# Antibody recognition of a TRAM domain-containing protein

The target is a TRAM domain-containing protein from Candidatus Rokubacteria bacterium, possibly one domain of it: MGTEAVHREGHVPARAITGRSRRLRALGHRKNLAFRQRLLGTAQEVLVLGTRDRVTGRLTGLTGNYVDVTFDGPDTLIGRLAMVRITAVHAKATDGERMP

The binder is an antibody Fv, its VH and VL each numbered sequentially from the first residue shown: VH: EVQLQESGPSLVKPSQTLSLTCSVTGDSITYNLWSWIRKFPGNKLEYMGYINGEGDTGYHPSLKSRISITRDTSKNQHYLQLSSVTTEDTATYYCANLFKDYWGEGTLVTVSA VL: DIVLTQSPATLSVTPGDSVSLSCRASQSILFALHWYQQKSHESPRLLIKYASTLVSGIPSRFSGSGSGTDFTLSINSVETEDFGMYFCQQDDKKLSTFGGGTKLEIK

Predicted complex (target, then binder):
Amino acid sequence: MGTEAVHREGHVPARAITGRSRRLRALGHRKNLAFRQRLLGTAQEVLVLGTRDRVTGRLTGLTGNYVDVTFDGPDTLIGRLAMVRITAVHAKATDGERMP
Amino acid sequence: EVQLQESGPSLVKPSQTLSLTCSVTGDSITYNLWSWIRKFPGNKLEYMGYINGEGDTGYHPSLKSRISITRDTSKNQHYLQLSSVTTEDTATYYCANLFKDYWGEGTLVTVSA
Amino acid sequence: DIVLTQSPATLSVTPGDSVSLSCRASQSILFALHWYQQKSHESPRLLIKYASTLVSGIPSRFSGSGSGTDFTLSINSVETEDFGMYFCQQDDKKLSTFGGGTKLEIK
């Protein structure tokens, strides 16, 4: 995830590239988490993606601002728009609940 | 298993500030939206307000001038303060996560001179 | 501010009776209406989500219907453990509100 290729020009050492990449990923993670937290409790329109999570069996929907939301729902939603309420925001996941 | 527990004084005098703590175990307060609800002696429920993991709050307009909800993520606790109380604020106070149906046991706060 | 009006305020029944409880919203809340039960000395418990979705673990004698402004909770063949308070709650708008409650009591 987020490998090091961007800064290979100019012979930057691999450890230096990894250090900057780690710092940039951490900053992006905090901003992403803060953004997703502001969605908590709101209804979001999502495009339902074509596969279910292998472990949980839940669908994933993609919001217009590119947040992946996992939720329970029937296969008939796949490829369609659905409304989901954001019910929890974790470090690397966003939970939702399908609205009728 | 998630558990919520309200704590604080059971008796508060009029004009003082009511202060309660909700202690949460089994889940992180930073991932969820937490609410305060109170039940009046006549069996009526009132939604008071919420706090999310970033510290953002929302309050019902009838309470907005008197209510404050805050949190301490290191203690996994959130707090209710209600200022300038009157006898009409006598109620059982609950903290809850309404999306997951988690409720504390409730704590009775009596406002009396 | 969305007002939820529950009726009747009190409903006295014999175990085995079937009952319906009403909740009306002051404006459309689509399907964003949830039903709670609160028994004496207990915290509220969610029964029905989004007007008609039965919560896992809740007996099938409970059901919900309605949309928009008019909602109904039905209990088919009331059991002795069903007596207590019933509340509707909406979360369609920014802040949630609760109805005034219906007390279900033994006749």

Every structure and every binding outcome here is computed; nothing was measured.

## CDR-H2 and CDR-L2

Problem: N52 sits in CDR-H2 of VH. Would the substitution N52V, polar to greasy, likely compromise the hold of the binder on the target?

Solution: Unlikely; the predicted hold stays about the same as the starting design's, which remains the running best. The side chain of VH N52 hydrogen-bonds to the backbone of the target's Q37. V52 cannot do that, but it rests against the target's L40 instead. A plausible inference is that the new greasy contact roughly pays for the lost hydrogen bond.

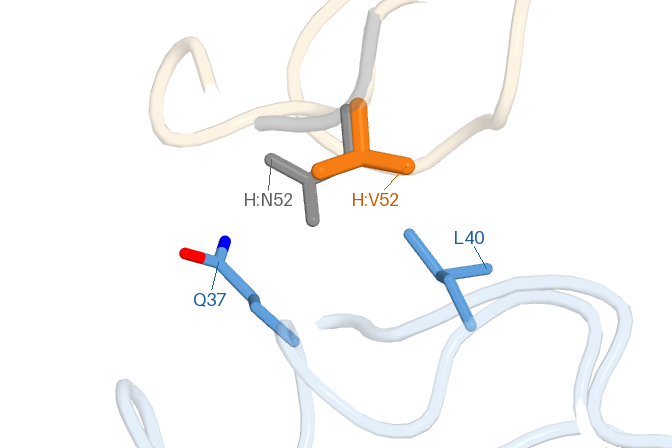
VH N52V with the target's Q37 and L40; the old side chain is gray, the new one orange and the target's residues blue. In every panel, a dashed line is a polar contact in that particular model; the text counts only contacts that most of the models share.

Problem: This design pairs VH N52D, in CDR-H2, with VL Y50P, in CDR-L2. What is the expected affinity change?

Solution: A large decrease, so the running best is kept. VL Y50 hydrogen-bonds to the target's R85 and E97 and lies against E97, M99 and P100, while VH N52 holds the backbone of Q37. Neither replacement is placed with any confidence. Proline has neither the ring nor the hydroxyl of tyrosine, which may explain part of the loss, but the pair cannot be separated.

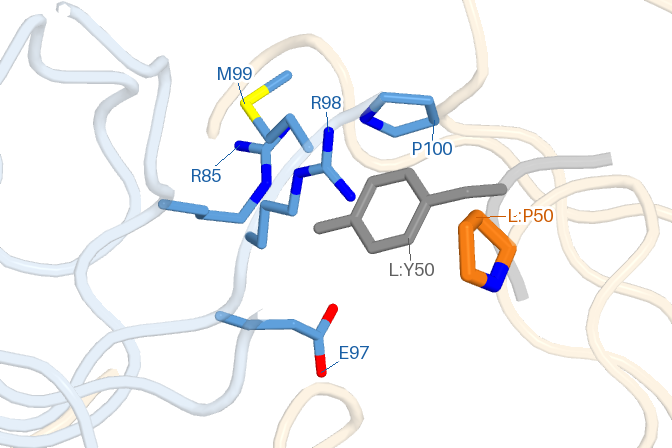
VL Y50P laid onto the earlier design's pose, with the target's R85, E97, R98, M99 and P100.

## CDR-H3 and CDR-H1

Problem: K100 lies in CDR-H3 of VH. True or false: K100T makes the binder a weaker predicted binder of the target.

Solution: True, it is predicted to become weaker, and the substitution is dropped. K100 only grazes the target's A88, and T100 has no lasting contact at all. The shorter side chain may simply reach less far, though so slight a contact does not really account for the result.

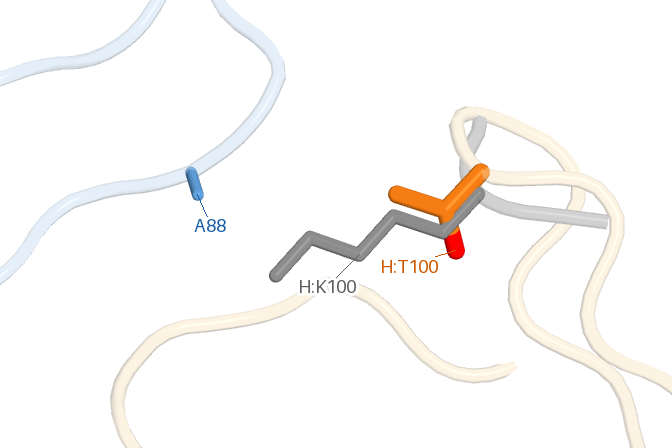
VH K100T with the target's A88.

Problem: Y31 is in CDR-H1 of VH. Identify the impact of Y31L on the predicted binding strength.

Solution: Predicted binding strength decreases sharply, and the running best stands. Y31 pairs backbone to backbone with the target's V89, and its side chain lies against V89 and H90. The model gives L31 no reliable position. Leucine has no polar group to offer H90, which may be part of the cost.

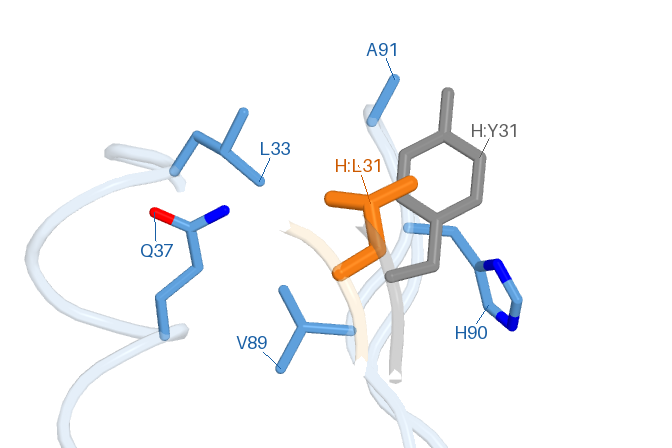
VH Y31L with the target's L33, Q37, V89, H90 and A91.

## CDR-H2, CDR-H1 and CDR-L2

Problem: Two substitutions arrive together, VH G53Q in CDR-H2 and VL Y50E in CDR-L2. Judge the design: does predicted binding to the target drop?

Solution: Yes, it drops a long way, and neither change is carried forward. G53 hydrogen-bonds through its backbone to the target's Q37, and VL Y50 has its contacts with R85, E97, M99 and P100. Both new residues are poorly defined in the model. An acid at VL 50 would sit near the target's own acid, E97, so repulsion is a reasonable suspicion, but G53Q may be equally to blame.

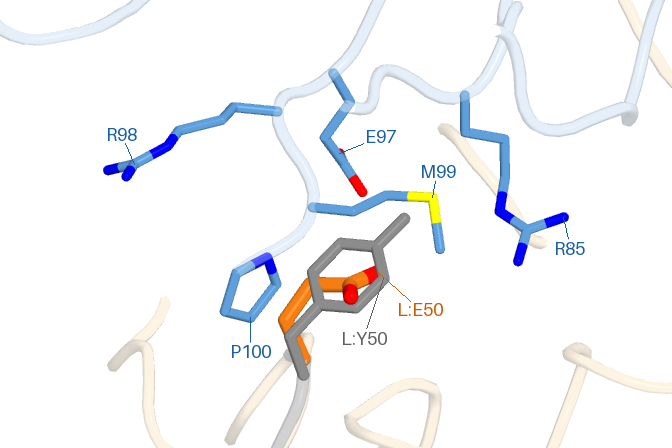
VL Y50E laid onto the earlier design's pose, with the target's R85, E97, R98, M99 and P100.

Problem: Now VH G53 is changed alone, from the smallest residue to a large aromatic one. Briefly: G53Y and predicted binding?

Solution: Impairs it, by a large margin; the running best is unchanged. The contact at stake is the backbone hydrogen bond from G53 to the target's Q37, and the model cannot settle where Y53 goes. Glycine has no side chain, so the likeliest reading is that a bulky ring does not fit where the loop comes this close.

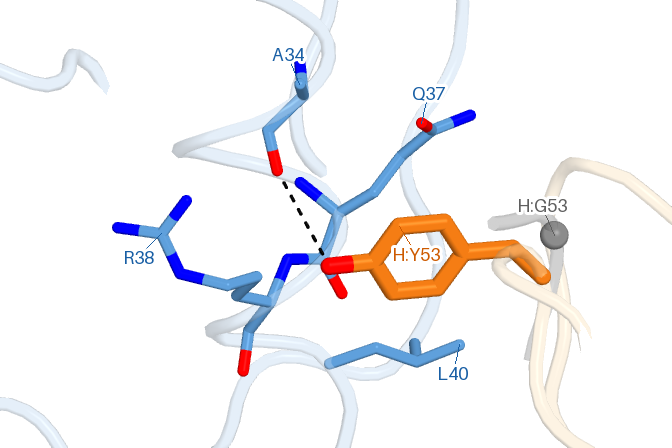
VH G53Y with the target's A34, Q37, R38 and L40.

Problem: VH L33K, in CDR-H1, is combined with VL Y50E. Would this pair likely compromise the hold of the binder on the target?

Solution: Yes, likely compromising it badly, so the design is set aside. L33 lies against the target's L40, a greasy pairing that a charged lysine suits poorly. VL E50 again replaces a tyrosine that touches E97. Neither new side chain has a dependable pose, and the prediction does not say which one costs more.

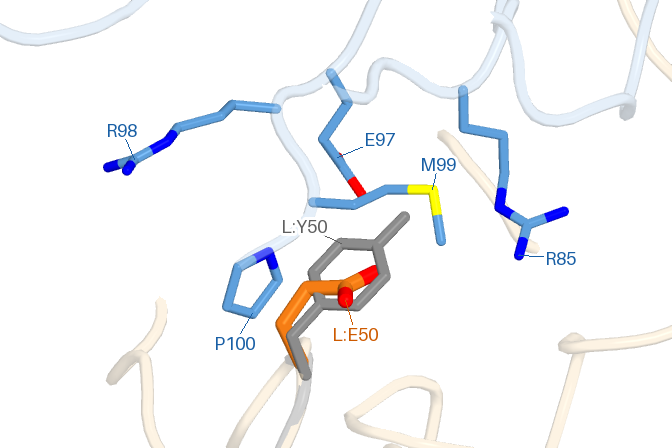
VL Y50E laid onto the earlier design's pose, with the target's R85, E97, R98, M99 and P100.

## CDR-H1, CDR-H2 and CDR-L3

Problem: N32 is in CDR-H1 of VH. What is the expected affinity change for the N32D variant?

Solution: A decrease, and the running best keeps N32. That asparagine makes only glancing contact with the target's L40, T87 and A88, and D32 is not confidently placed. None of those three neighbors carries a positive charge, so the new acid probably gains no partner there.

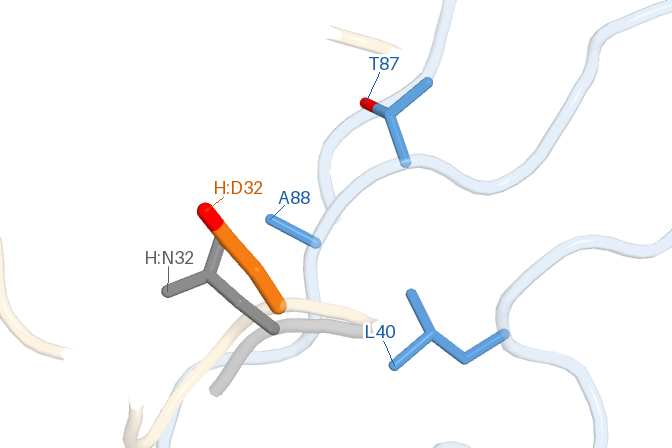
VH N32D with the target's L40, T87 and A88.

Problem: This design joins VH N52S, in CDR-H2, to VL D91E, in CDR-L3. True or false: it is a weaker predicted binder of the target.

Solution: True, it is predicted to become weaker, and the running best holds its place. The side chain of N52 bonds to the backbone of the target's Q37. VL D91 forms a salt bridge with R85 and also a hydrogen bond to it through its backbone. The model is unsure of both replacements. Glutamate keeps the charge but is longer, which may upset a close fit to R85; the share due to N52S is unknown.

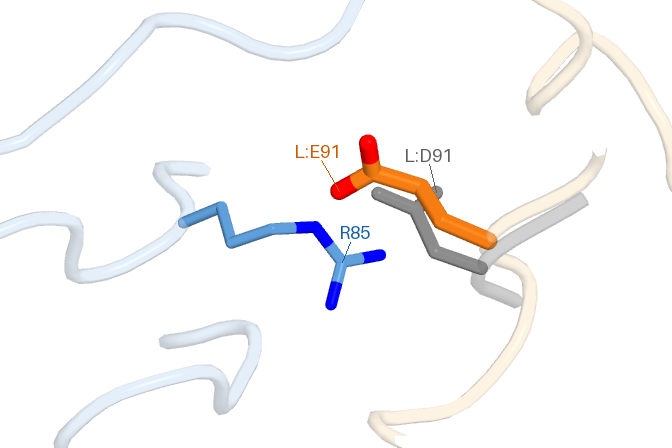
VL D91E with the target's R85.

Problem: Two VH substitutions are made at once, Y31Q in CDR-H1 and G53Y in CDR-H2. Identify their impact on predicted binding strength.

Solution: Predicted binding strength decreases greatly, and both are discarded. The contacts at risk are those of Y31 with the target's V89 and H90 and the backbone hydrogen bond of G53 to Q37; neither new residue is modelled reliably. G53Y alone already brings a large predicted loss, so that bulky ring may well be enough, and the design says little about Q31.

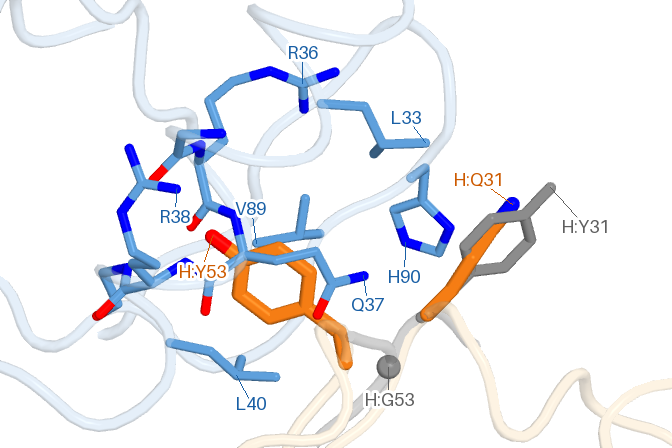
VH Y31Q and G53Y laid onto the earlier design's pose, with the target's L33, F35, R36, Q37, R38, L39, L40, V89 and H90.

## CDR-H3 and CDR-L1

Problem: VH K100Y, in CDR-H3, is paired with VL F31K, in CDR-L1. Judge the design: does predicted binding to the target drop?

Solution: No, it climbs, and this design becomes the running best. VH K100 grazed the target's A88, whereas Y100 hydrogen-bonds to T87 and lies against it. VL F31 rested on P100, and K31 only brushes it. The new contacts are on the VH side, so tyrosine's mix of ring and hydroxyl may be what helps, but the two substitutions were not tested apart.

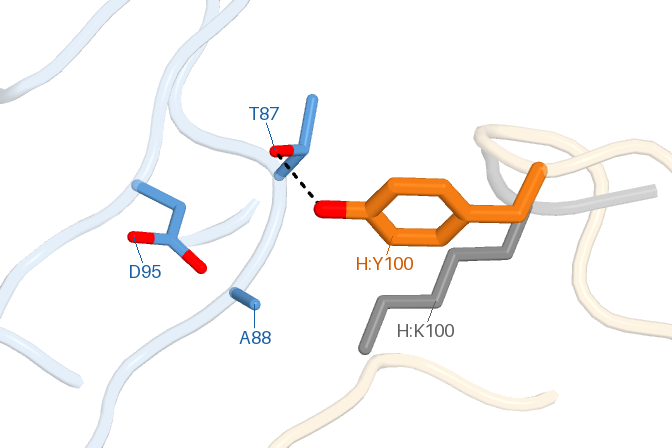
VH K100Y with the target's T87, A88 and D95.

Problem: A32 sits in CDR-L1 of VL, next to the new K31. Briefly: A32D and predicted binding?

Solution: Impairs it, and heavily, so A32 stays. On paper the swap looks attractive: A32 hardly meets the target's R85, while D32 forms a salt bridge with it. Yet VL D91 loses its backbone hydrogen bond to that same R85. Perhaps the second acid disturbs an arginine that D91 already holds.

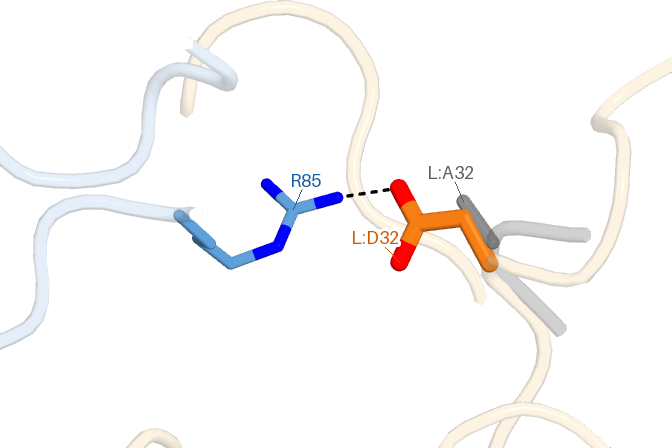
VL A32D with the target's R85.

## CDR-H1 with CDR-L2, CDR-H3 and CDR-H2

Problem: VH Y31R, in CDR-H1, comes with VL Y50T, in CDR-L2. Would the pair likely compromise the hold of the binder on the target?

Solution: Yes, likely compromising it severely; the running best is untouched. In that design VH Y31 pairs with the target's V89 through the backbone and lies against H90, while VL Y50 hydrogen-bonds to R85 and covers E97, M99 and P100. Both replacements lack a trustworthy pose. Threonine is too small to cover what the tyrosine ring covers, a likely contributor, though R31 may also do harm.

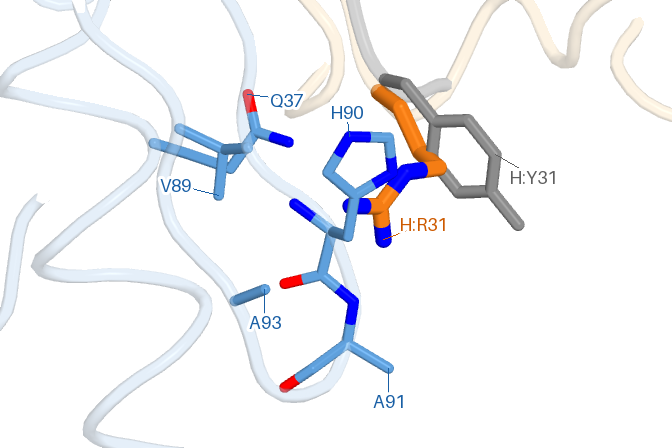
VH Y31R laid onto the earlier design's pose, with the target's Q37, V89, H90, A91 and A93.

Problem: VH position 32 returns, this time with an aromatic residue. What is the expected affinity change for the N32F variant?

Solution: An increase, and F32 joins the running best. N32 had only faint contact with the target's L40, T87 and A88; F32 settles against A88. A greasy ring beside a small nonpolar alanine is a sensible match, and probably a better one than a polar side chain offers.

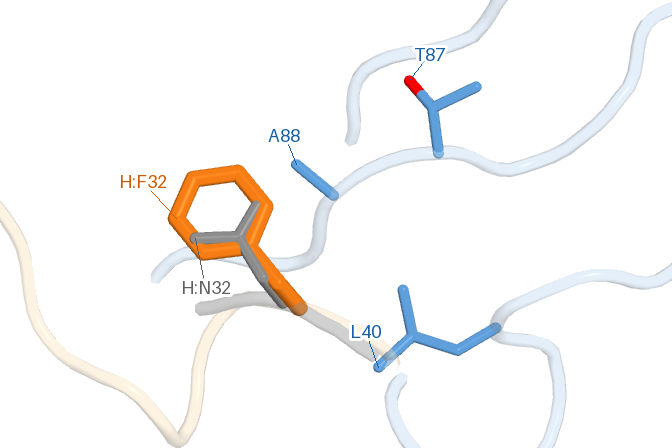
VH N32F with the target's L40, T87 and A88.

Problem: VH Y100F, in CDR-H3, is combined with VL Y50R, in CDR-L2. True or false: this makes the binder a weaker predicted binder of the target.

Solution: True, it is predicted to become much weaker, and both tyrosines remain. VH Y100 hydrogen-bonds to the target's T87 and lies against it; VL Y50 hydrogen-bonds to E97 and rests on E97, M99 and P100. The model commits to neither new side chain. Phenylalanine has no hydroxyl to bond with T87, and arginine brings a positive charge near the target's R85 and R98. Either could matter, and the design cannot tell them apart.

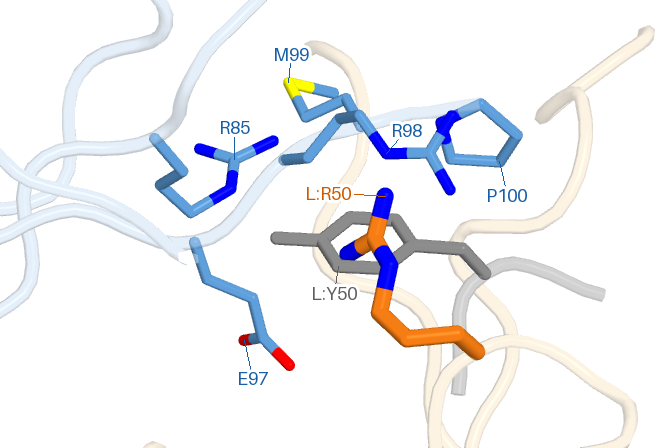
VL Y50R with the target's R85, E97, R98, M99 and P100.

Problem: Two VH substitutions come together, Y31N in CDR-H1 and E54A in CDR-H2. Identify their impact on predicted binding strength.

Solution: Predicted binding strength increases, and both enter the running best. N31 keeps the backbone pairing with the target's V89 and the contact with V89 and H90, and adds a hydrogen bond to H90. E54 lay against A34 and Q37; A54 lies against Q37 and R38. The extra hydrogen bond from a compact polar side chain is a likely benefit, but E54A may share the credit.

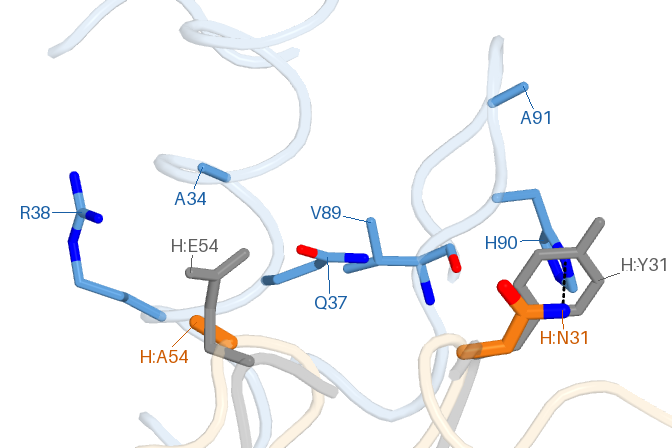
VH Y31N and E54A with the target's A34, Q37, R38, V89, H90 and A91.

## CDR-H3, CDR-L1 and CDR-L3

Problem: VH Y100K restores the starting lysine in CDR-H3, while VL A32D places an acid in CDR-L1. Judge the design: does predicted binding to the target drop?

Solution: No, it holds about steady, and the running best stays as it is. Y100 gives up its hydrogen bond to the target's T87 and its packing against T87 and A88, leaving K100 with a light touch on T87. VL D32 gains a salt bridge with R85, and VH A54 loses its contact with Q37. The new charge pairing may offset the losses.

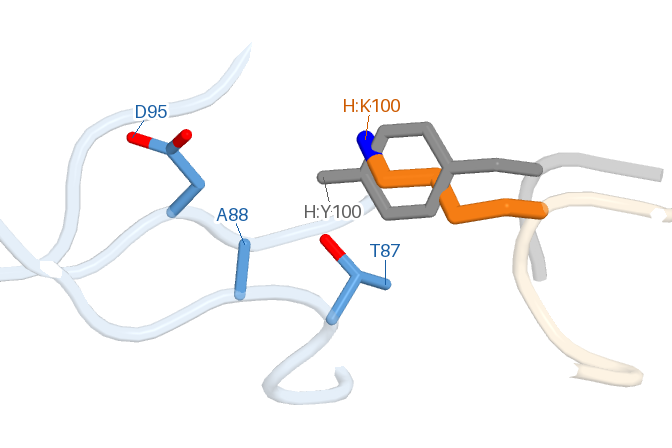
VH Y100K with the target's T87, A88 and D95.

Problem: VL A32D appears once more, now with D92Y in CDR-L3. Briefly: the pair and predicted binding?

Solution: Next to no effect, so the running best is retained. D32 again forms a salt bridge with the target's R85. D92 had only a marginal contact with R85, and Y92 has no lasting one. Trading one acid near R85 for another may leave the charge balance much as it was.

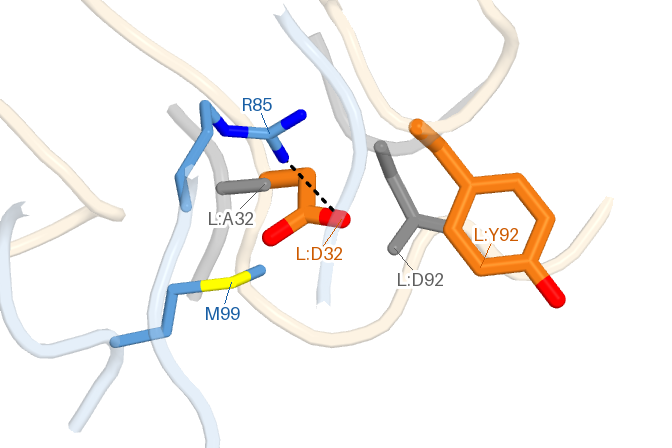
VL A32D and D92Y with the target's R85 and M99.

## The whole interface

The overall best design carries VH Y31N, N32F, E54A and K100Y and VL F31K, and is predicted to bind far better than the starting design: VH: EVQLQESGPSLVKPSQTLSLTCSVTGDSITNFLWSWIRKFPGNKLEYMGYINGAGDTGYHPSLKSRISITRDTSKNQHYLQLSSVTTEDTATYYCANLFYDYWGEGTLVTVSA VL: DIVLTQSPATLSVTPGDSVSLSCRASQSILKALHWYQQKSHESPRLLIKYASTLVSGIPSRFSGSGSGTDFTLSINSVETEDFGMYFCQQDDKKLSTFGGGTKLEIK

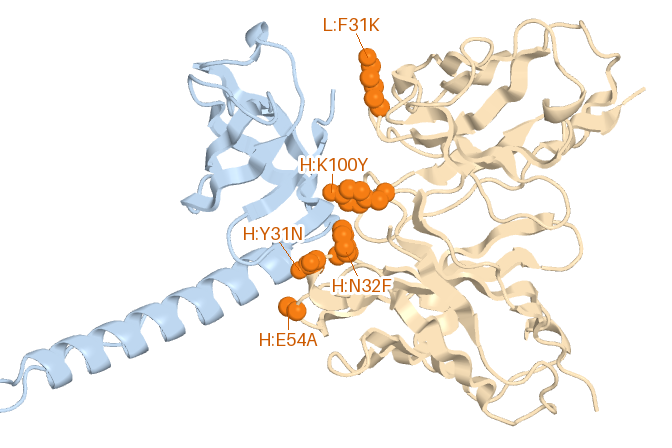
The whole final complex, with the target pale blue, the binder pale orange and the side chains that differ from the start shown as orange spheres.

## What this target wants from a binder

On the VH side, the predictions favor a close, mostly uncharged fit. Position 53 should stay glycine: tyrosine there is very costly even alone, and the backbone hydrogen bond to the target's Q37 is at stake. Position 32 favors an aromatic side chain against A88 and disfavors an acid. At position 31, asparagine looks best, bonding to H90, though it was tested only alongside E54A; leucine alone does badly. Position 100 seems to suit tyrosine, which reaches T87, but that gain came with VL F31K, and a return to lysine alongside VL A32D cost nothing overall. Position 52 tolerates valine. L33 matches the target's L40, and lysine there fared badly, though only in company.

On the VL side, tyrosine at position 50 looks central, spanning E97, M99 and P100. Proline, glutamate, threonine and arginine all accompany large predicted losses, but always with a second substitution. D91 answers the positive charge of R85 and is best left alone, since its one replacement, glutamate, came with a loss shared with VH N52S. A second acid at position 32 is a risk: harmful alone, neutral in two later combinations, and never a predicted gain.

The broad advice is to avoid bulk at VH 53, to keep acids away from the target's E97, and to check that a new salt bridge does not disturb a contact already in place.